Mutational analysis of a nanobody designed against a HicA family toxin

The target was a type II toxin-antitoxin system HicA family toxin: MTFTAKTEKIKSALTSKGFVKEERSKHTFYILVVDGKKTPIHTKLSRGSKEYSKKLLSFMREQLGFEKMRELKDFIECPMSKEEYVRILEERGRI

The starting nanobody, numbered sequentially along its chain, was: QVQLVESGGGLVQPGGSLRLSCAASGRNANLDEMNWVRQPPGKGLEWVSGITDEDDFRTYADSVEGRFTIIRDNDKKMVYLQMTSLKTEDTAVYYCAKGPIILRKRRSDYEGQGTQVTVSS

In silico complex, binder last:
Amino acid sequence: MTFTAKTEKIKSALTSKGFVKEERSKHTFYILVVDGKKTPIHTKLSRGSKEYSKKLLSFMREQLGFEKMRELKDFIECPMSKEEYVRILEERGRI
Amino acid sequence: QVQLVESGGGLVQPGGSLRLSCAASGRNANLDEMNWVRQPPGKGLEWVSGITDEDDFRTYADSVEGRFTIIRDNDKKMVYLQMTSLKTEDTAVYYCAKGPIILRKRRSDYEGQGTQVTVSS
């Protein structure tokens, strides 16, 4: 199965995992907030894109602290919970 | 291989200002995503501020937002941290880092030696 992701699904996943958005001219940035505090974890989405390809998803994978594309897929498609995501980041020292 | 050299730290009174510099050199010295972290005395590393690649999207920890400004000069391969309204809790060794931050790493895992900022009356 070729993994691509709809922009709206990515937005929903980011929001449900605790990211807050900040609008800019070309991009919408998403910053992870944990326990009310901003973290260094962030990613961006282009304002015109409806779907993200493998290459762009690979960049997002790295920004979100994932080592494997399966983890990003679980994040976007919501098998992964917010609590599980935060635990992964803490274990990897990303937060 | 990039080399990062921090400078500009010092002793300053509360309410004072400092500007930290981060000079990048060596192979692959592009200033894509850059971050500042700090290590207060007896504590672990904490993230301070970051700036993204092409959009210059700037992020700040809540504790410094409104007081610190991250600045990038790609032509000079420099990143700065302009600090104002300094508080005693800002006392730390400050490091710059290229790319995503790993906060549980040791000080030696950062490219530079850091620069000491001491805020004391």

All structures and effects on binding were computed, and none was measured.

The first candidate carried D55E+I101V. Binder D55 had contacted target H27, F29 and K44, and the I101 backbone had hydrogen-bonded to target R94. Computed binding went up, making this the best design so far. E55 had no stable partner, but V101 kept the backbone bond and packed on target P40, suggesting that the smaller side chain fitted better.

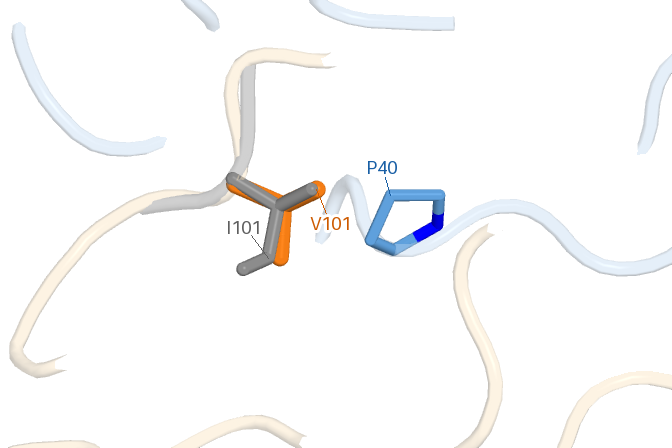
I101V beside target P40, with the old side chain in gray, the new one in orange and target residues in blue. In every panel, a dashed line is a polar contact in that particular model; a bond that most other predictions lack is treated as absent in the text.

D56Y+R58E+I102E+L103N was added to that design. Binder D56 had contacted target H27 and F29, and L103 had paired backbones with target G93 while packing on I95; R58 and I102 were peripheral. Predicted affinity decreased sharply. The nanobody shifted, Y56 lost contact, and E102 and N103 settled against target R94. Polar asparagine probably could not replace leucine's hydrophobic packing.

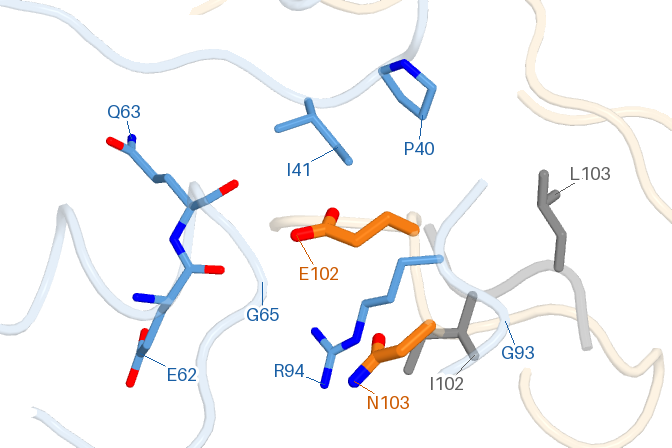
I102E+L103N near target P40, I41, G93 and R94.

F57P+P100V+I102L+R104S replaced a binder ring that lay against target E22, R24, F29 and H42, and three residues near the target's C-terminus. Computed binding went down steeply. P57 reached only target F29, and V101 lost its backbone bond. Loss of the broad aromatic surface was a plausible cause, although it was not isolated.

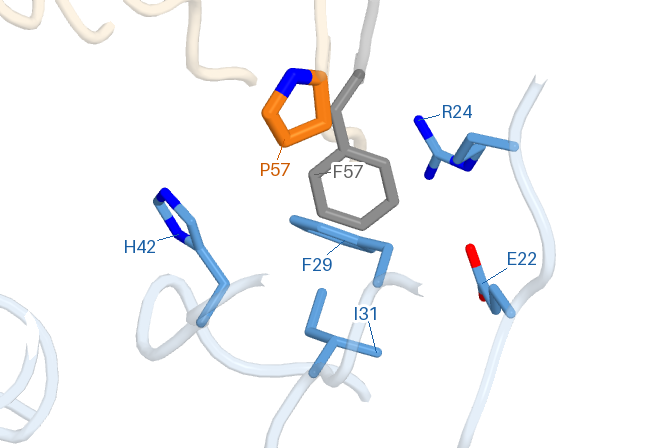
F57P among target E22, R24, F29, I31 and H42.

F57L+I102V+R104Y changed the same ring and two binder residues that grazed target G93. The set was expected to hurt considerably. L57 packed on target F29 and I31 but missed E22 and R24, V102 met target I41, Q63 and R94, and Y104 found no partner. Hydrophobicity alone seemed insufficient at binder position 57.

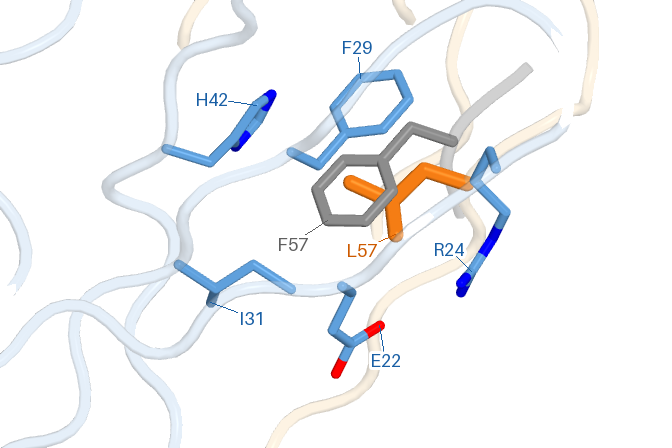
F57L with target E22, R24, F29, I31 and H42.

In D32Y+T52V+V101I+I102G, only binder V101 had been firmly engaged, at target P40 and R94. Predicted affinity decreased. V52 packed on target H42, but the nanobody moved and L103 lost its bond to target G93. Flexible glycine beside a bulkier isoleucine may have unsettled the loop.

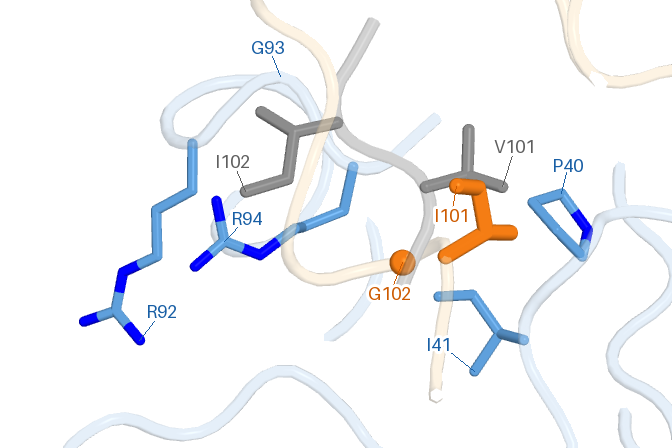
V101I+I102G near target P40, I41 and R92 to R94.

F57E+R58K put a charge in place of the binder's ring and altered a neighbor that brushed target R24. Computed binding went down. E57 formed a salt bridge with target K44 and the K58 backbone bonded to target R24, apparently too little to repay the lost aromatic packing.

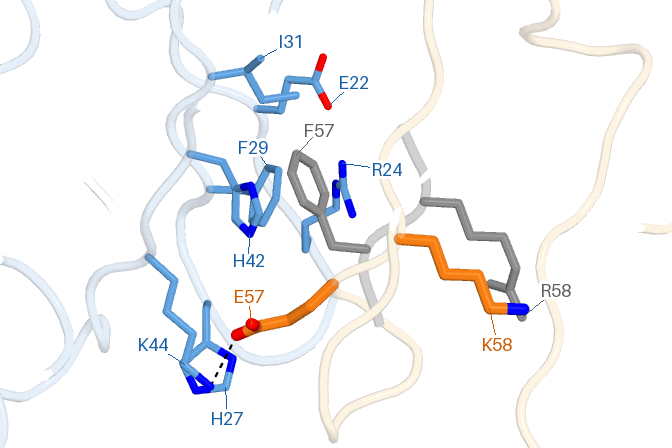
F57E+R58K with target R24, F29, H42 and K44.

D56E+F57I+T59V+V101I changed binder residues that had rested on target H27, F29, I31 and P40, among others. It was expected to reduce affinity greatly. No reliable placement of the nanobody emerged, so contacts could not explain the result.

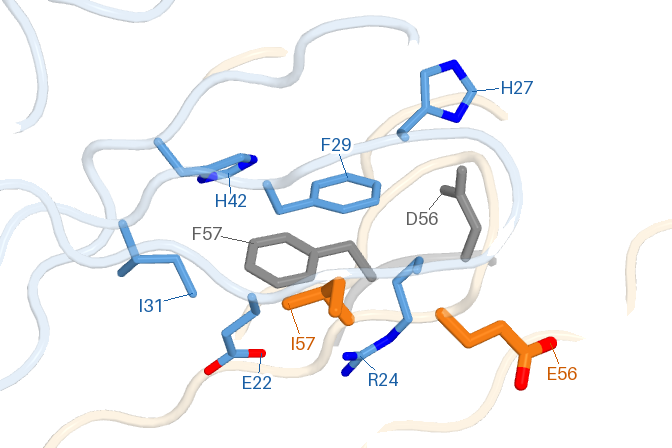
D56E+F57I with target R24, H27, F29 and H42.

D56E+F57I+L103Y again altered the binder pair over target F29, now with the leucine facing target G93 and I95. A large decrease in predicted affinity followed. In a shifted pose, I57 kept only target R24 and F29, Y103 turned to target E62 and R94, and E56 and V101 disengaged. Both contact patches appeared disturbed.

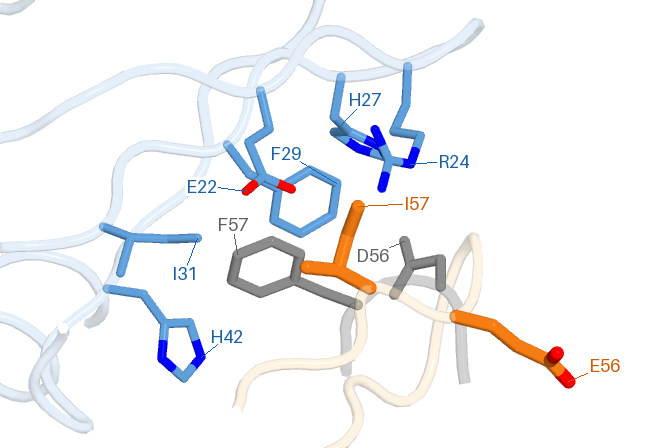
D56E+F57I beside target E22, R24, H27 and F29.

D56T+F57M+R104K changed that pair along with binder R104, which had skimmed target E91 and G93. Computed binding was essentially unchanged, and the mutations were not kept. T56 made little contact, M57 packed on target F29, I31 and H42, and K104 hydrogen-bonded to the target E91 backbone. Flexible methionine may have partly replaced the ring, or lysine may have offset a loss.

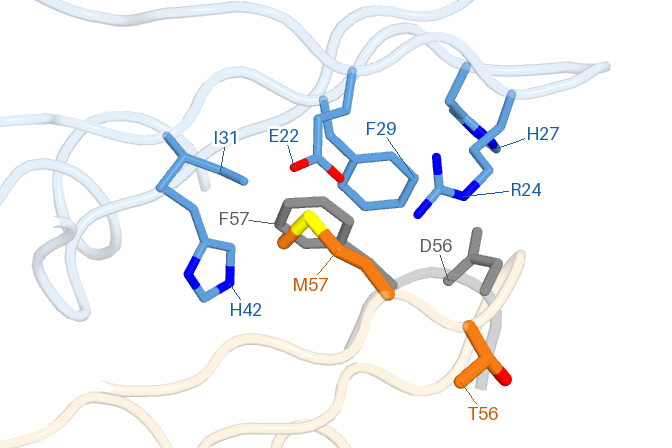
D56T+F57M with target H27, F29, I31 and H42.

Next came E54S+I102Q+R104K+R107P. Binder E54 had formed a salt bridge with target K44, I102 and R104 had lain loosely near target G93, and R107 had no partner. Predicted affinity increased, and this became the best design so far. Q102 and K104 hydrogen-bonded to the backbones of target R92 and E91, respectively, while S54 and P107 made no lasting contact. Helix ends expose carbonyl oxygens, which probably suited the two new donors.

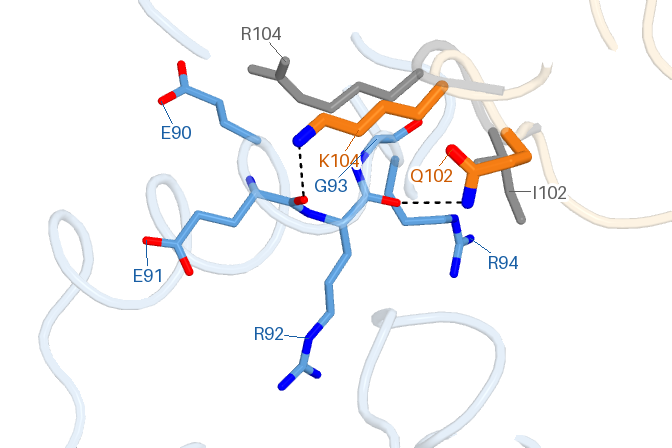
I102Q+R104K beside target E90 to R94.

On this background, V101D+L103Q replaced the binder side chains lying on target P40 and I95. The pair was expected to hurt substantially. Both contacts disappeared, the nanobody shifted, and Q102 lost its bond to target R92. These positions seemed to need nonpolar side chains.

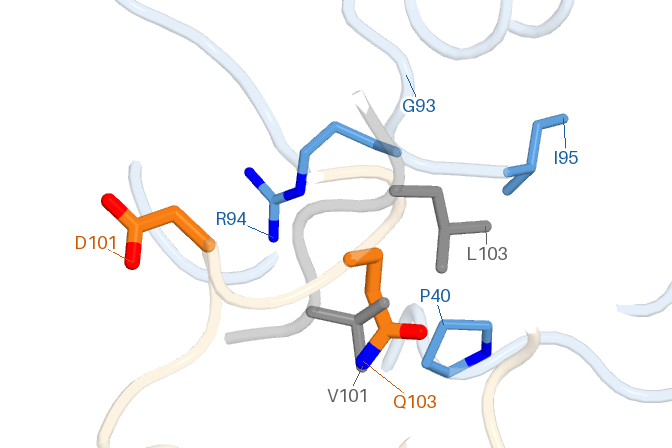
V101D+L103Q near target P40, G93, R94 and I95.

F57M+L103I+K104V altered the binder's ring over target F29, its leucine on target I95 and its lysine at target E91. Computed binding went down sharply. The complex could not be modelled with confidence, leaving the structural cause unresolved.

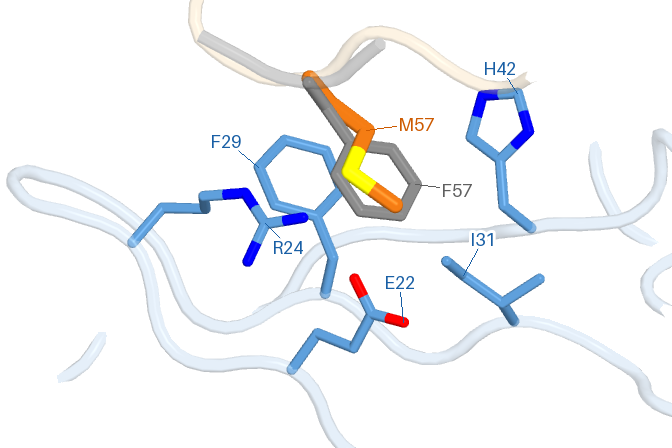
F57M with target E22, R24, F29, I31 and H42.

E33T+P100D+L103M changed the same leucine and two binder residues in slight contact with target H42 and R94. Predicted affinity decreased. Yet M103 preserved the leucine's contacts and D100 gained a salt bridge to target R94. The contacts did not explain the decline, though proline's rigidity may have mattered.

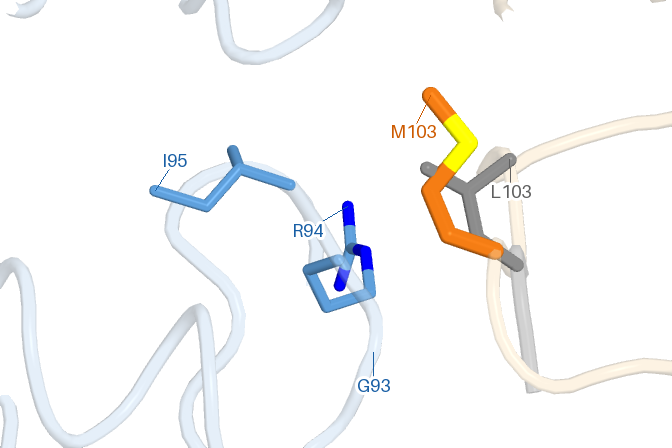
L103M beside target G93, R94 and I95.

In E33R+T52H+D56R+K104E, binder E33 and T52 had bordered target H42, while D56 and K104 had hydrogen-bonded to target H27 and E91. The combination was expected to reduce affinity markedly. R33 paired with target E62 and H52 packed on target H42, but both hydrogen bonds vanished, as did that of binder Q102. Glutamate cannot donate to a backbone carbonyl, which probably contributed.

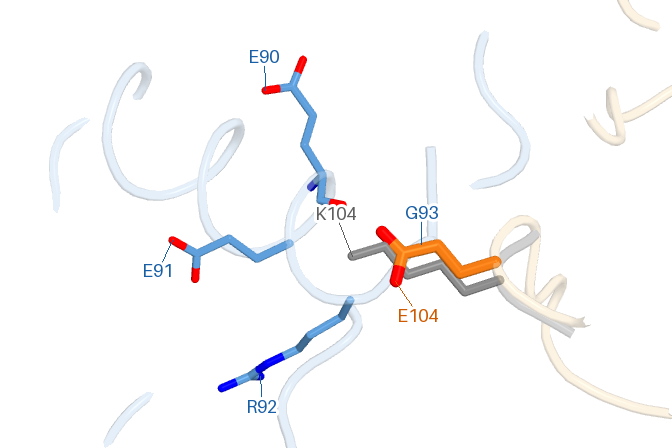
K104E near target E90, E91, R92 and G93.

T52V+R58E+S108E involved a binder threonine that grazed target F29 and H42, and two residues without stable contacts. Computed binding went up, and the candidate became the best design so far. V52 packed on target H42, and binder S54 now met target F29 and hydrogen-bonded to K44. Valine's nonpolar surface may have helped, as may distant attraction between the unpaired glutamates and this basic target. T52V and R58E had each appeared in a poorer candidate, so context probably mattered.

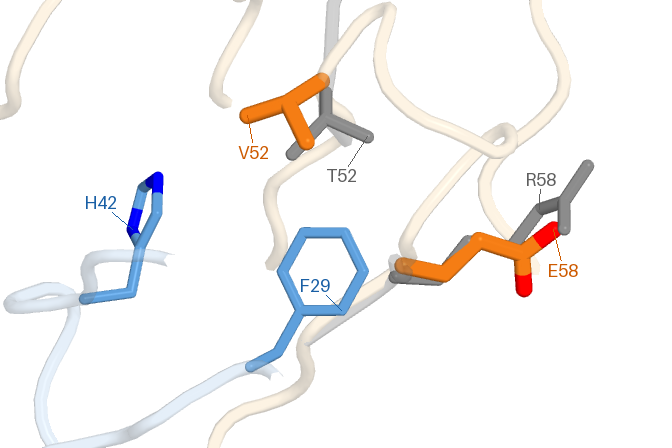
T52V+R58E with target F29 and H42.

E33D+Q102L was made from that design. Binder E33 had scarcely reached target H42, whereas Q102 had bonded to the target R92 backbone. The pair was expected to hurt. D33 remained marginal, L102 lost the bond, and binder S54 disengaged, consistent with a preference for a donor at position 102.

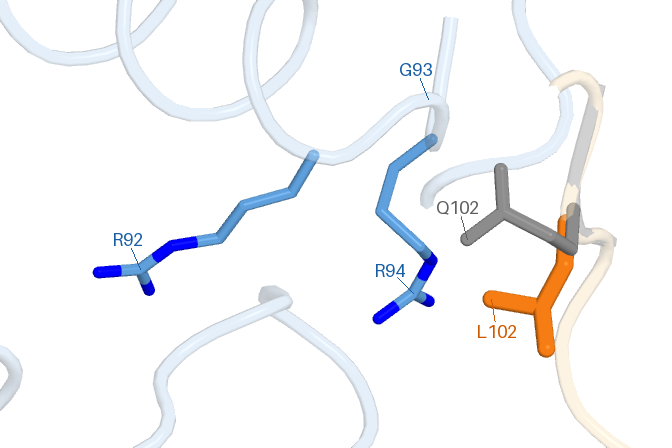
Q102L beside target R92, G93 and R94.

V101I+Q102I+P107R restored three starting residues. Binder V101 had packed on target P40, Q102 had bonded to target R92, and P107 had no partner. Predicted affinity decreased greatly. Both contacts were lost and R107 added none, supporting, without separating, the contributions of valine and glutamine.

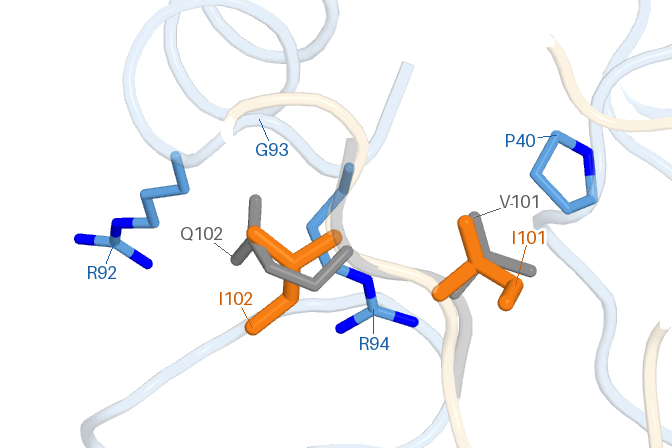
V101I+Q102I near target P40 and R92 to R94.

V101Y+L103F placed aromatic rings at the binder positions facing target P40 and I95. Computed binding went down by a wide margin. Both residues kept their backbone bonds, but F103 left target I95 and K104 lost its hold on target E91. The larger rings probably crowded the loop.

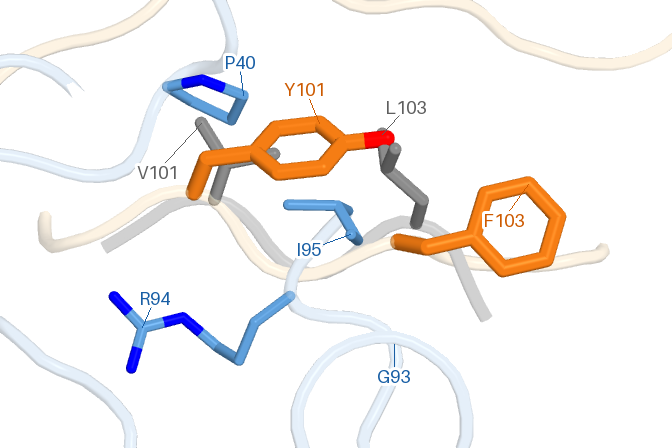
V101Y+L103F with target P40, G93, R94 and I95.

E33H+S54I changed the binder glutamate near target H42 and the serine contacting target F29 and K44. Predicted affinity stayed about level, and the pair was not adopted. H33 remained peripheral, while I54 packed on target H27, F29 and K44, perhaps balancing the lost hydrogen bond.

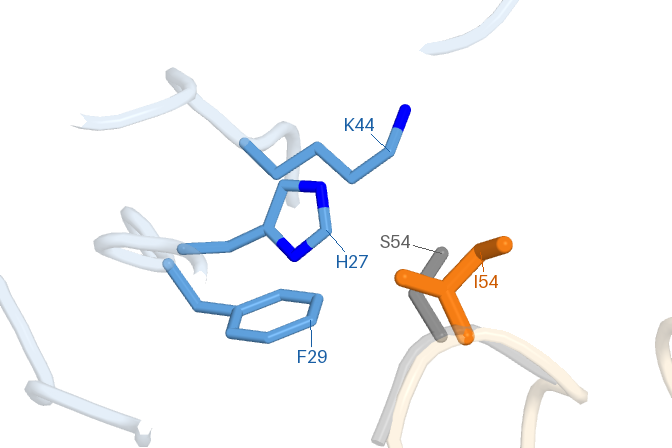
S54I among target H27, F29 and K44.

The best design overall carried T52V+E54S+D55E+R58E+I101V+I102Q+R104K+R107P+S108E. It had a confidently modelled interface and far higher predicted affinity than the start, and its sequence was: QVQLVESGGGLVQPGGSLRLSCAASGRNANLDEMNWVRQPPGKGLEWVSGIVDSEDFETYADSVEGRFTIIRDNDKKMVYLQMTSLKTEDTAVYYCAKGPVQLKKRPEDYEGQGTQVTVSS

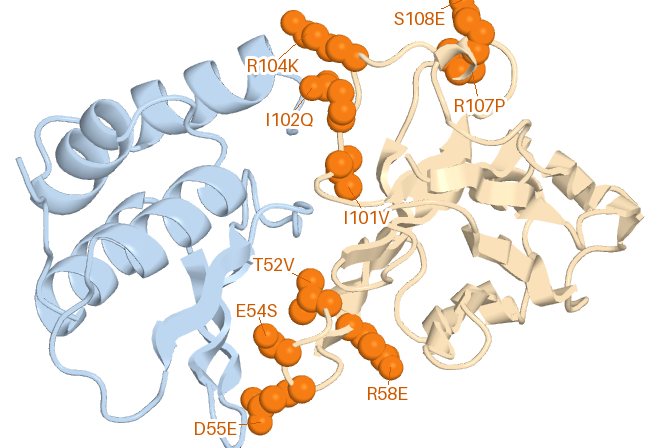
The final complex, with the target in pale blue, the binder in pale orange and side chains differing from the start as orange spheres.

Overall, the predictions favored a binder that held two main patches, although no mutation was tested alone. At the target's C-terminus, they favored modest aliphatic side chains, V101 on target P40 and L103 on target I95, alternating with the donors Q102 and K104 at the target R92 and E91 backbones. On the target's sheet, they favored aromatic F57 across target E22, R24, F29 and I31, small nonpolar V52 on target H42, and serine or isoleucine at position 54 beside target K44. In the final model, binder E55 also hydrogen-bonded to the target backbone from S25 to H27, and the unmutated W47, D62 and E65 held target K38 to P40. The predictions disfavored sets that put polar or bulkier residues at binder positions 101 and 103, removed the donors at 102 and 104, or replaced F57, for which only methionine was tolerated, and in just one combination.